Side-chain replacements in a minibinder against a Burkholderiales family 19 glycoside hydrolase

The target was a family 19 glycoside hydrolase from Burkholderiales.

Target sequence: MGFALTLDHLLASGVPPTLAKRMVDPLRAACALHAIDTKGRLAAFLGQAIVESSGFVRLDEVLTYSSAQRILDLFPSRVKTLAQAQSLVRKPVAFANCVYAGKNGNGDEASGDGYRFHGRGIFQLTGRAWYERAGRELGRPYLEQPDLLLQPSDACLSAAWYWKVCGCNELADARQLDAITKAINGPAMDQAARRRTEANEMLAILNTTTDTA

Starting binder sequence: MLLRERFAGEFPDERLQRAEIEAVERARAAIRAEDTGGLSVEERIERFDEIFAREFERAIRELR

The predicted pose of the binder on its target:
Amino acid sequence: MGFALTLDHLLASGVPPTLAKRMVDPLRAACALHAIDTKGRLAAFLGQAIVESSGFVRLDEVLTYSSAQRILDLFPSRVKTLAQAQSLVRKPVAFANCVYAGKNGNGDEASGDGYRFHGRGIFQLTGRAWYERAGRELGRPYLEQPDLLLQPSDACLSAAWYWKVCGCNELADARQLDAITKAINGPAMDQAARRRTEANEMLAILNTTTDTA
Amino acid sequence: MLLRERFAGEFPDERLQRAEIEAVERARAAIRAEDTGGLSVEERIERFDEIFAREFERAIRELR
Repeated sequence: MGFALTLDHLLASGVPPTLAKRMVDPLRAACALHAIDTKGRLAAFLGQAIVESSGFVRLDEVLTYSSAQRILDLFPSRVKTLAQAQSLVRKPVAFANCVYAGKNGNGDEASGDGYRFHGRGIFQLTGRAWYERAGRELGRPYLEQPDLLLQPSDACLSAAWYWKVCGCNELADARQLDAITKAINGPAMDQAARRRTEANEMLAILNTTTDTA
Repeated sequence: MLLRERFAGEFPDERLQRAEIEAVERARAAIRAEDTGGLSVEERIERFDEIFAREFERAIRELR
């Protein structure tokens, strides 16, 4: 049998207790399903998951922006002028349909796909094509019910699935933490040093606690 | 964890969520810095909640 996460591991890492209790069983089940079942694989996976979700506090993408300048700064490929950005302030549906039009298999702005398939879950699954693929491969109705990805079970299931699709088990076995960050977060590699620290500290926790459930 | 709801409406949601996340991160750092190996599950929970409440209250004061 493979190595399995426990509640005590999450609590020792400082995950908020209410979230640790809510997430430990779904995390364990999803990790077992995708062979995230060694200390090295699990530590690297949790290092990414914790940073991506802010300790599992955030599973739903923030789509409400109060500053036009911030929208312009963050989405320059889709929002070209301050006037355009102002039209999206505090309008999450219009914002998401604008900035995610045509991305990851979405239709155009008028389709509504940008908002319907916005980032959800631990690894922020985004776009119609990814929702469709995850749903098909996991046997879950994500296209019809995109909000399922906000539930603990599907958030964990889709994260472990995406991790496996990106080949991250093999990268973890080779101790390629930055390659994992690039695969999960993309070329930007946001917070790469922090993800390394989280993975290494989680590994230390897994090595110093008993493996009893 | 529901402390953010106590201040709903007083601050923009984005600012309040950022404050909550910062407080979570500070509480996580404090827990990581302490030797909690001898604590029960209940004691770890109580310790986190104590630190988080302090850090979130601090973060809220900084918003005002």

All structures and binding effects described here were predicted by computation, and none was measured.

The first mutant carried R28L, and the predicted effect was strongly negative. Arg28, in the binder's second helix, had hydrogen-bonded to the backbone of target Ser13, packed against Gly14 and formed a salt bridge with Glu198, despite lying near the positively charged Arg194. Leucine can make neither polar contact, and the mutant could not be placed reliably on the target. The starting sequence remained the working design.

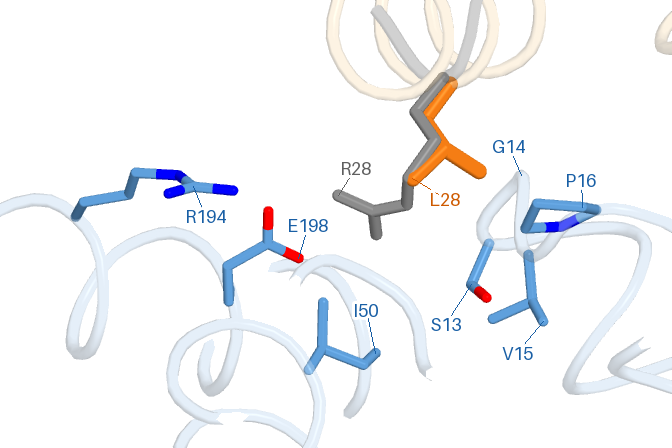
R28L on the earlier pose, with the old side chain in gray, the new one in orange and target residues, including Ser13, Gly14 and Glu198, in blue. Here and below, any dashes link polar atoms that lie close in one sampled model; a bond that most other predictions lack is treated as absent in the text.

The mutant with E14V, V24L and I45E was predicted to bind worse, with no dependable pose. Binder Glu14 had only grazed the target, whereas Val24 had packed on target Pro16 and Val57, and Ile45 on target Leu11 and Pro17. Placing a charge against that last, nonpolar pair may have been costly, but the replacements were not tested separately.

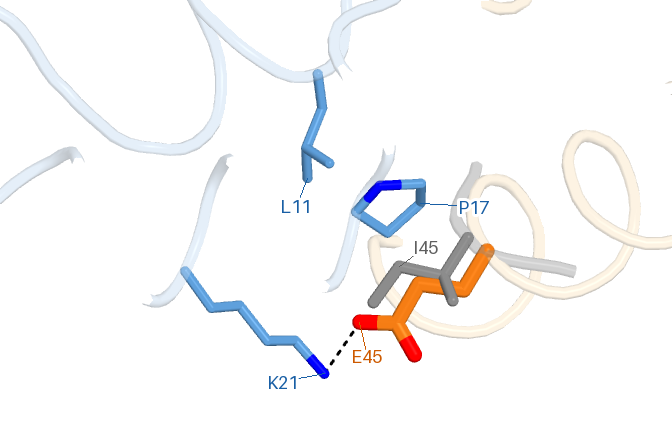
I45E beside target Leu11, Pro17 and Lys21.

Combining R28L with I45A had a large negative predicted effect, and the binder's position was again uncertain. Besides removing the polar contacts of Arg28, this pair shortened the third-helix side chain that had covered target Leu11 and Pro17.

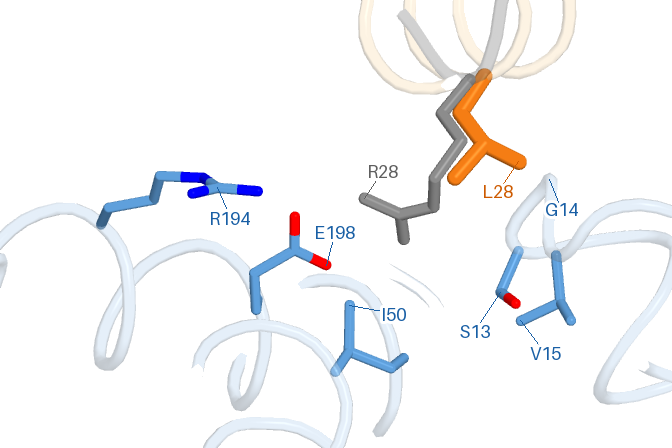
R28L on the earlier pose, near target Ser13, Gly14, Arg194 and Glu198.

With R28L, I45A and F48H together, the binder was predicted to bind worse than the working design. Phe48, also in the third helix, had rested on target Pro16 and Pro17. The contacts of the smaller, more polar histidine could not be assessed because no trustworthy pose emerged.

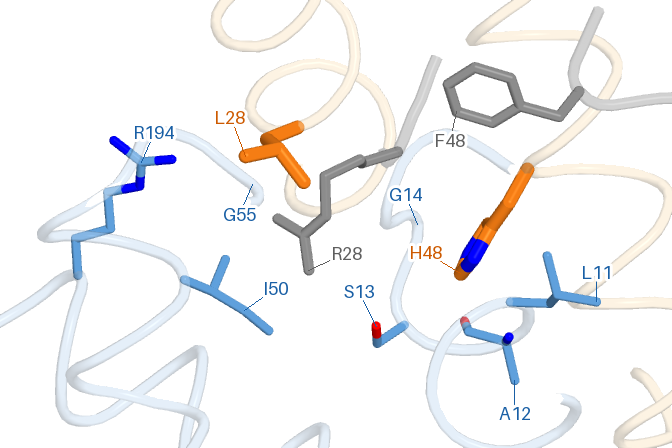
R28L and F48H with target Leu11, Ala12, Ser13 and Gly14.

For V24N, E25Q and R44H, the predicted effect was strongly negative, and the complex was poorly defined. Binder Glu25 had formed a salt bridge with target Arg194, and binder Arg44 another with target Asp8. The mutant gave up both charges and put a polar amide where Val24 had met target Pro16 and Val57. Any of these changes could have contributed.

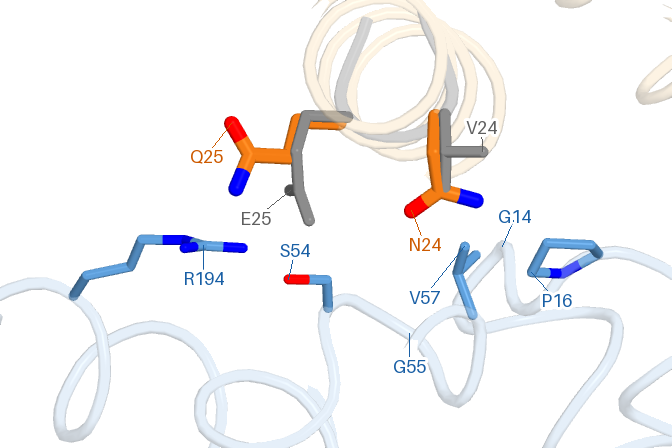
V24N and E25Q on the earlier pose, near target Pro16, Val57 and Arg194.

Q17E left predicted binding essentially unchanged and was not kept. Binder Gln17 had made only glancing contact with target Arg58 and Val62, and the glutamate formed a salt bridge with Arg58. An exposed ion pair often gains little over contact with water, which may explain the neutral result.

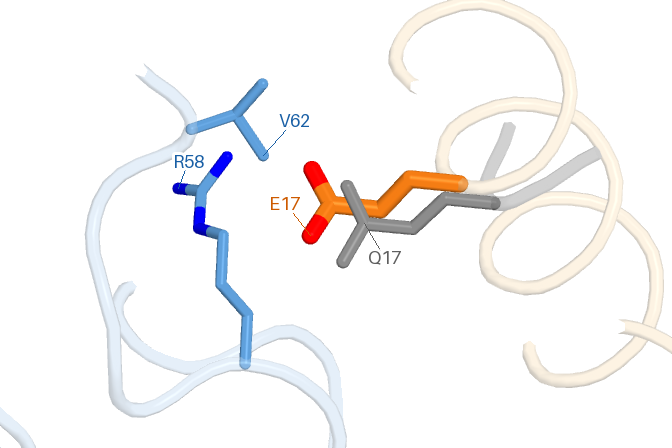
Q17E beside target Arg58 and Val62.

The R28N and R44K mutant was predicted to bind worse and had no reliable placement. Asparagine is too short to reproduce the reach of Arg28 and cannot form its salt bridge with target Glu198. Lysine preserved the charge that had paired with target Asp8, though not arginine's hydrogen-bonding geometry.

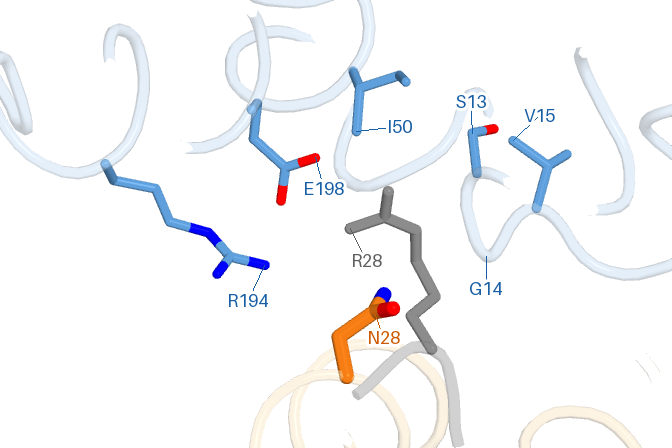
R28N near target Ser13, Gly14, Arg194 and Glu198.

Pairing R28L with I31A gave a strongly negative predicted effect and an unresolved pose. Binder Ile31 had only brushed target Leu11, Ala12 and Gly14. Since R28L alone had fared similarly, the result said little about the alanine.

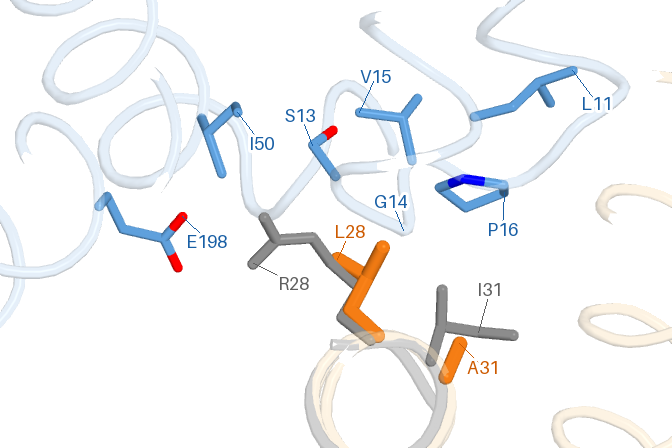
R28L and I31A on the earlier pose, with target Leu11, Ser13, Gly14 and Glu198.

A mutant bearing E14D, E20V and R28N was predicted to bind much worse, again without a credible pose. It shortened the peripheral Glu14, replaced the Glu20 that had packed on target Val57, and removed Arg28. Every replacement of Arg28 up to this point had accompanied a loss, suggesting that the starting design depended on its contacts.

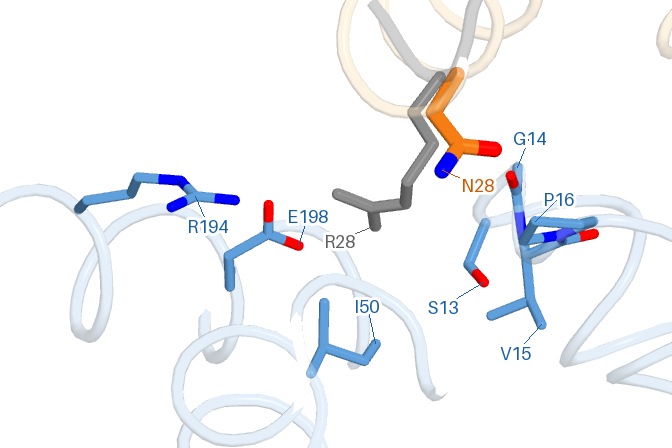
R28N on the earlier pose, near target Ser13, Gly14, Pro16 and Glu198.

The predicted effect of M1D with F48H was strongly positive, and this mutant became the working design. Binder Met1 had packed on target Pro16, whereas Asp1 made no persistent contact. His48 lay against target Leu11 and Pro17, in place of the Pro16 and Pro17 contacts of phenylalanine. Elsewhere, binder Phe52 gained packing on target Val15, Gln17 on target Val62, and Arg32 a hydrogen bond to the target's Ser13 backbone. Withdrawing two bulky groups from Pro16 may have let the helices settle more closely, but neither replacement could be credited alone.

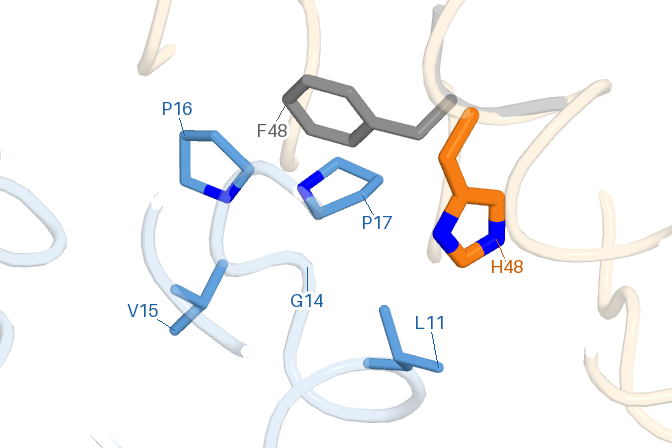
F48H against target Leu11, Gly14, Val15, Pro16 and Pro17.

The mutant with E14L, R32T and R44I was predicted to bind worse. In the working design, these binder positions had all formed salt bridges: Glu14 with target Arg70, Arg32 with target Glu198 and Glu201, and Arg44 with target Asp8. Without them the binder adopted a different pose, with Leu14 on target Asp73, Thr32 on target Trp130, Tyr162 and Val165, and Ile44 on target Glu170 and Leu171. The charges had probably helped to specify the original site.

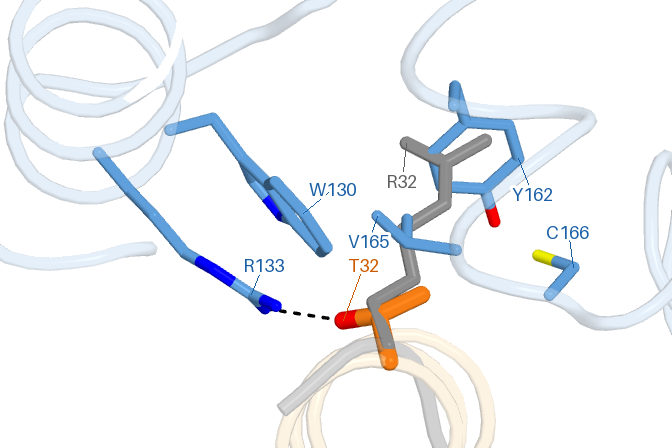
R32T with the old binder laid onto the new pose, near target Trp130, Arg133, Tyr162 and Val165.

V41L had a neutral predicted effect and was not retained. Binder Val41, in the third helix, had scarcely reached target Asp8 and Leu11. The longer leucine packed on target Leu7, but this added contact apparently mattered little.

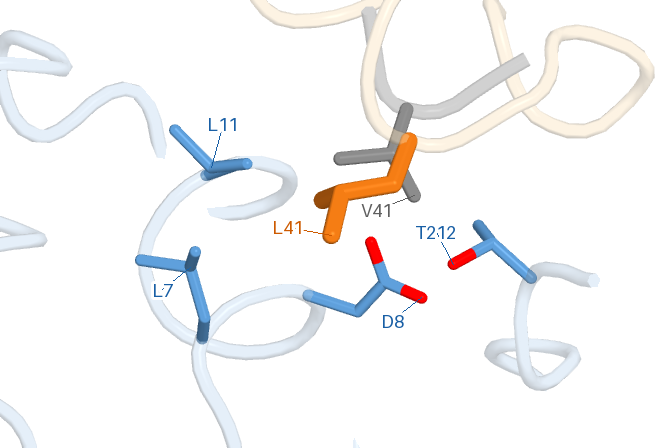
V41L beside target Leu7, Asp8 and Leu11.

Introducing D13Y and I31E gave a mutant predicted to bind far worse, with no well-defined pose. Binder Asp13 had made marginal contact with target Thr64, while Ile31 had by now packed on target Gly14. A carboxylate against this uncharged stretch of backbone was a plausible cause, although the tyrosine could not be excluded.

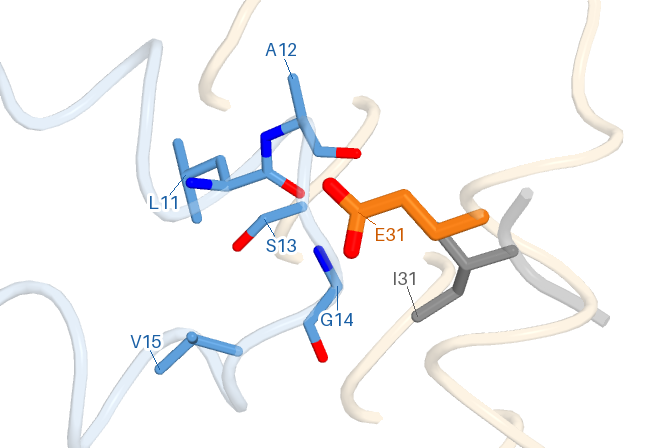
I31E on the earlier pose, near target Leu11, Ala12, Ser13 and Gly14.

R28L was then made in the working design containing Asp1 and His48. This time the predicted effect was strongly positive, and the replacement was carried forward. Leu28 kept the packing on target Gly14 and gave up the bonds to Ser13 and Glu198, along with the like-charge approach to Arg194. The pose shifted: binder Gln17 and Arg18 gained hydrogen bonds to the backbones of target Asp60 and Thr64, respectively, and Arg18 packed on target Val62. Binder Ile21 left target Ser54, Ile31 left target Gly14, and Arg32 lost its salt bridge with target Glu201.

The same replacement thus had opposite effects in two backgrounds. One interpretation is that, once binder Arg32 also held the target's Ser13 and Glu198, Arg28 became dispensable and relieving its repulsion paid off. His48 had not been sufficient in the earlier mutant that carried Leu28 and Ala45 but retained Met1.

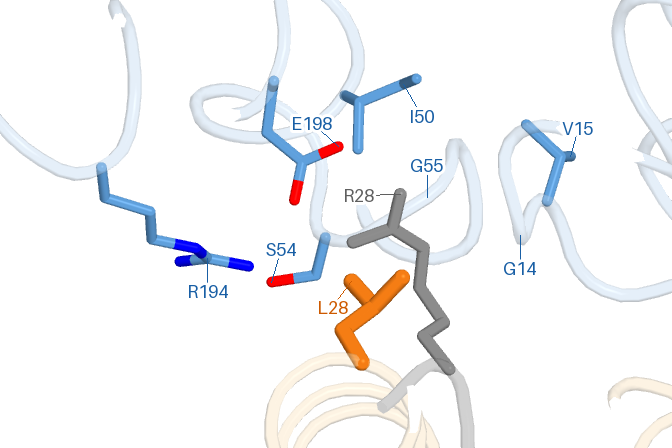
R28L among target Gly14, Val15, Ile50, Arg194 and Glu198.

With D13E, D49R and F52P, the binder was predicted to bind better, and all three were kept. Neither Glu13 nor Arg49 made a lasting target contact. Binder Phe52 had covered target Gly14 through Pro17, whereas Pro52 touched only Pro16. Binder Leu2, Ile21 and Ile31 gained packing on target Arg22, Val57 and Gly14, respectively, while His48 lost its contacts with the target's Leu11 backbone and Gly14. Proline tends to disrupt helices and may have altered how the third helix sat, but the contacts did not clearly explain the gain.

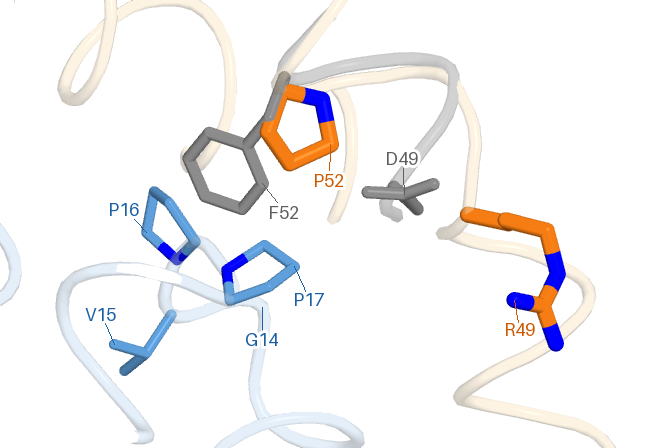
F52P and D49R near target Gly14, Val15, Pro16 and Pro17.

R44F had a large negative predicted effect and was discarded. In the working design, binder Arg44 had come to pack on target Ala12 and Ile205 and to form a salt bridge with target Glu201. Phenylalanine retained only the Ala12 contact. Binder Ile21 also lost target Val57, and His48 its hydrogen bond to the target's Ala12 backbone. New packing of Leu28 on target Ile50 and Val41 on target Thr208 evidently did not compensate. The site appeared to suit a long, flexible, positively charged side chain.

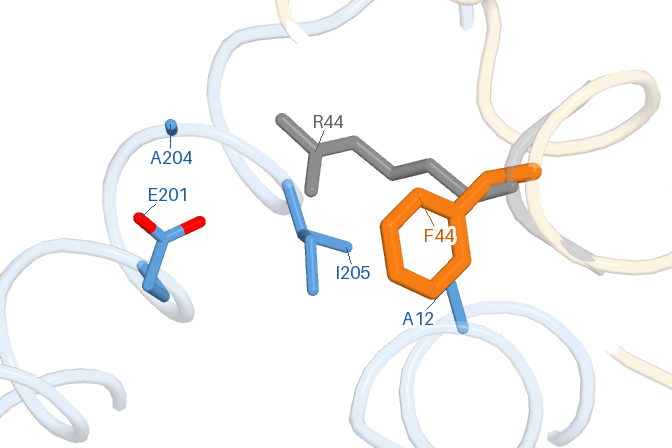
R44F beside target Ala12, Glu201, Ala204 and Ile205.

The best design overall carried M1D, D13E, R28L, F48H, D49R and F52P. It had a confidently modelled interface and was predicted to bind far better than the starting design.

Final binder sequence: DLLRERFAGEFPEERLQRAEIEAVERALAAIRAEDTGGLSVEERIERHREIPAREFERAIRELR

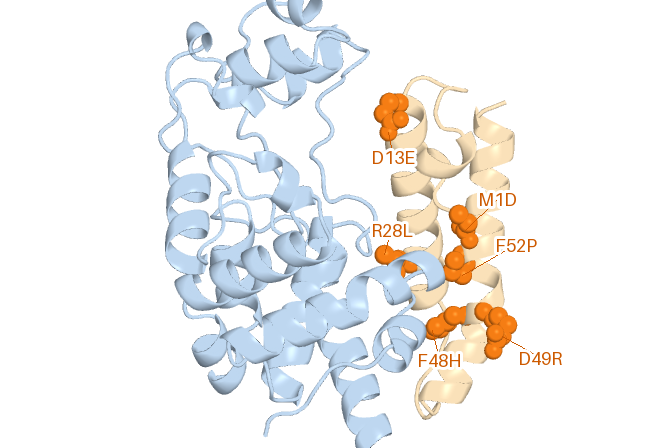
The final complex, with the target in pale blue, the binder in pale orange and the side chains that differ from the start as orange spheres.

Overall, the predictions favored nonpolar cover of the target's Leu11 to Pro16 segment and Val57, supplied by binder Ile21, Val24, Leu28, Ile31, Ile45 and Pro52. Around this they favored complementary charges: binder Glu25 opposite target Arg194, Arg32 opposite target Glu198, and Arg44 opposite target Glu201. Binder His48, Gln17 and Arg18 added hydrogen bonds to the target backbone at Ala12, Asp60 and Thr64, respectively. Leucine was preferred at position 28 only once Asp1 and His48 were present. The predictions argued against phenylalanine at position 44 and, from combined replacements only, against acidic side chains at 31 and 45, a polar one at 24, or removal of several salt bridges at once. Extra contacts from Glu17 or Leu41 brought no predicted benefit.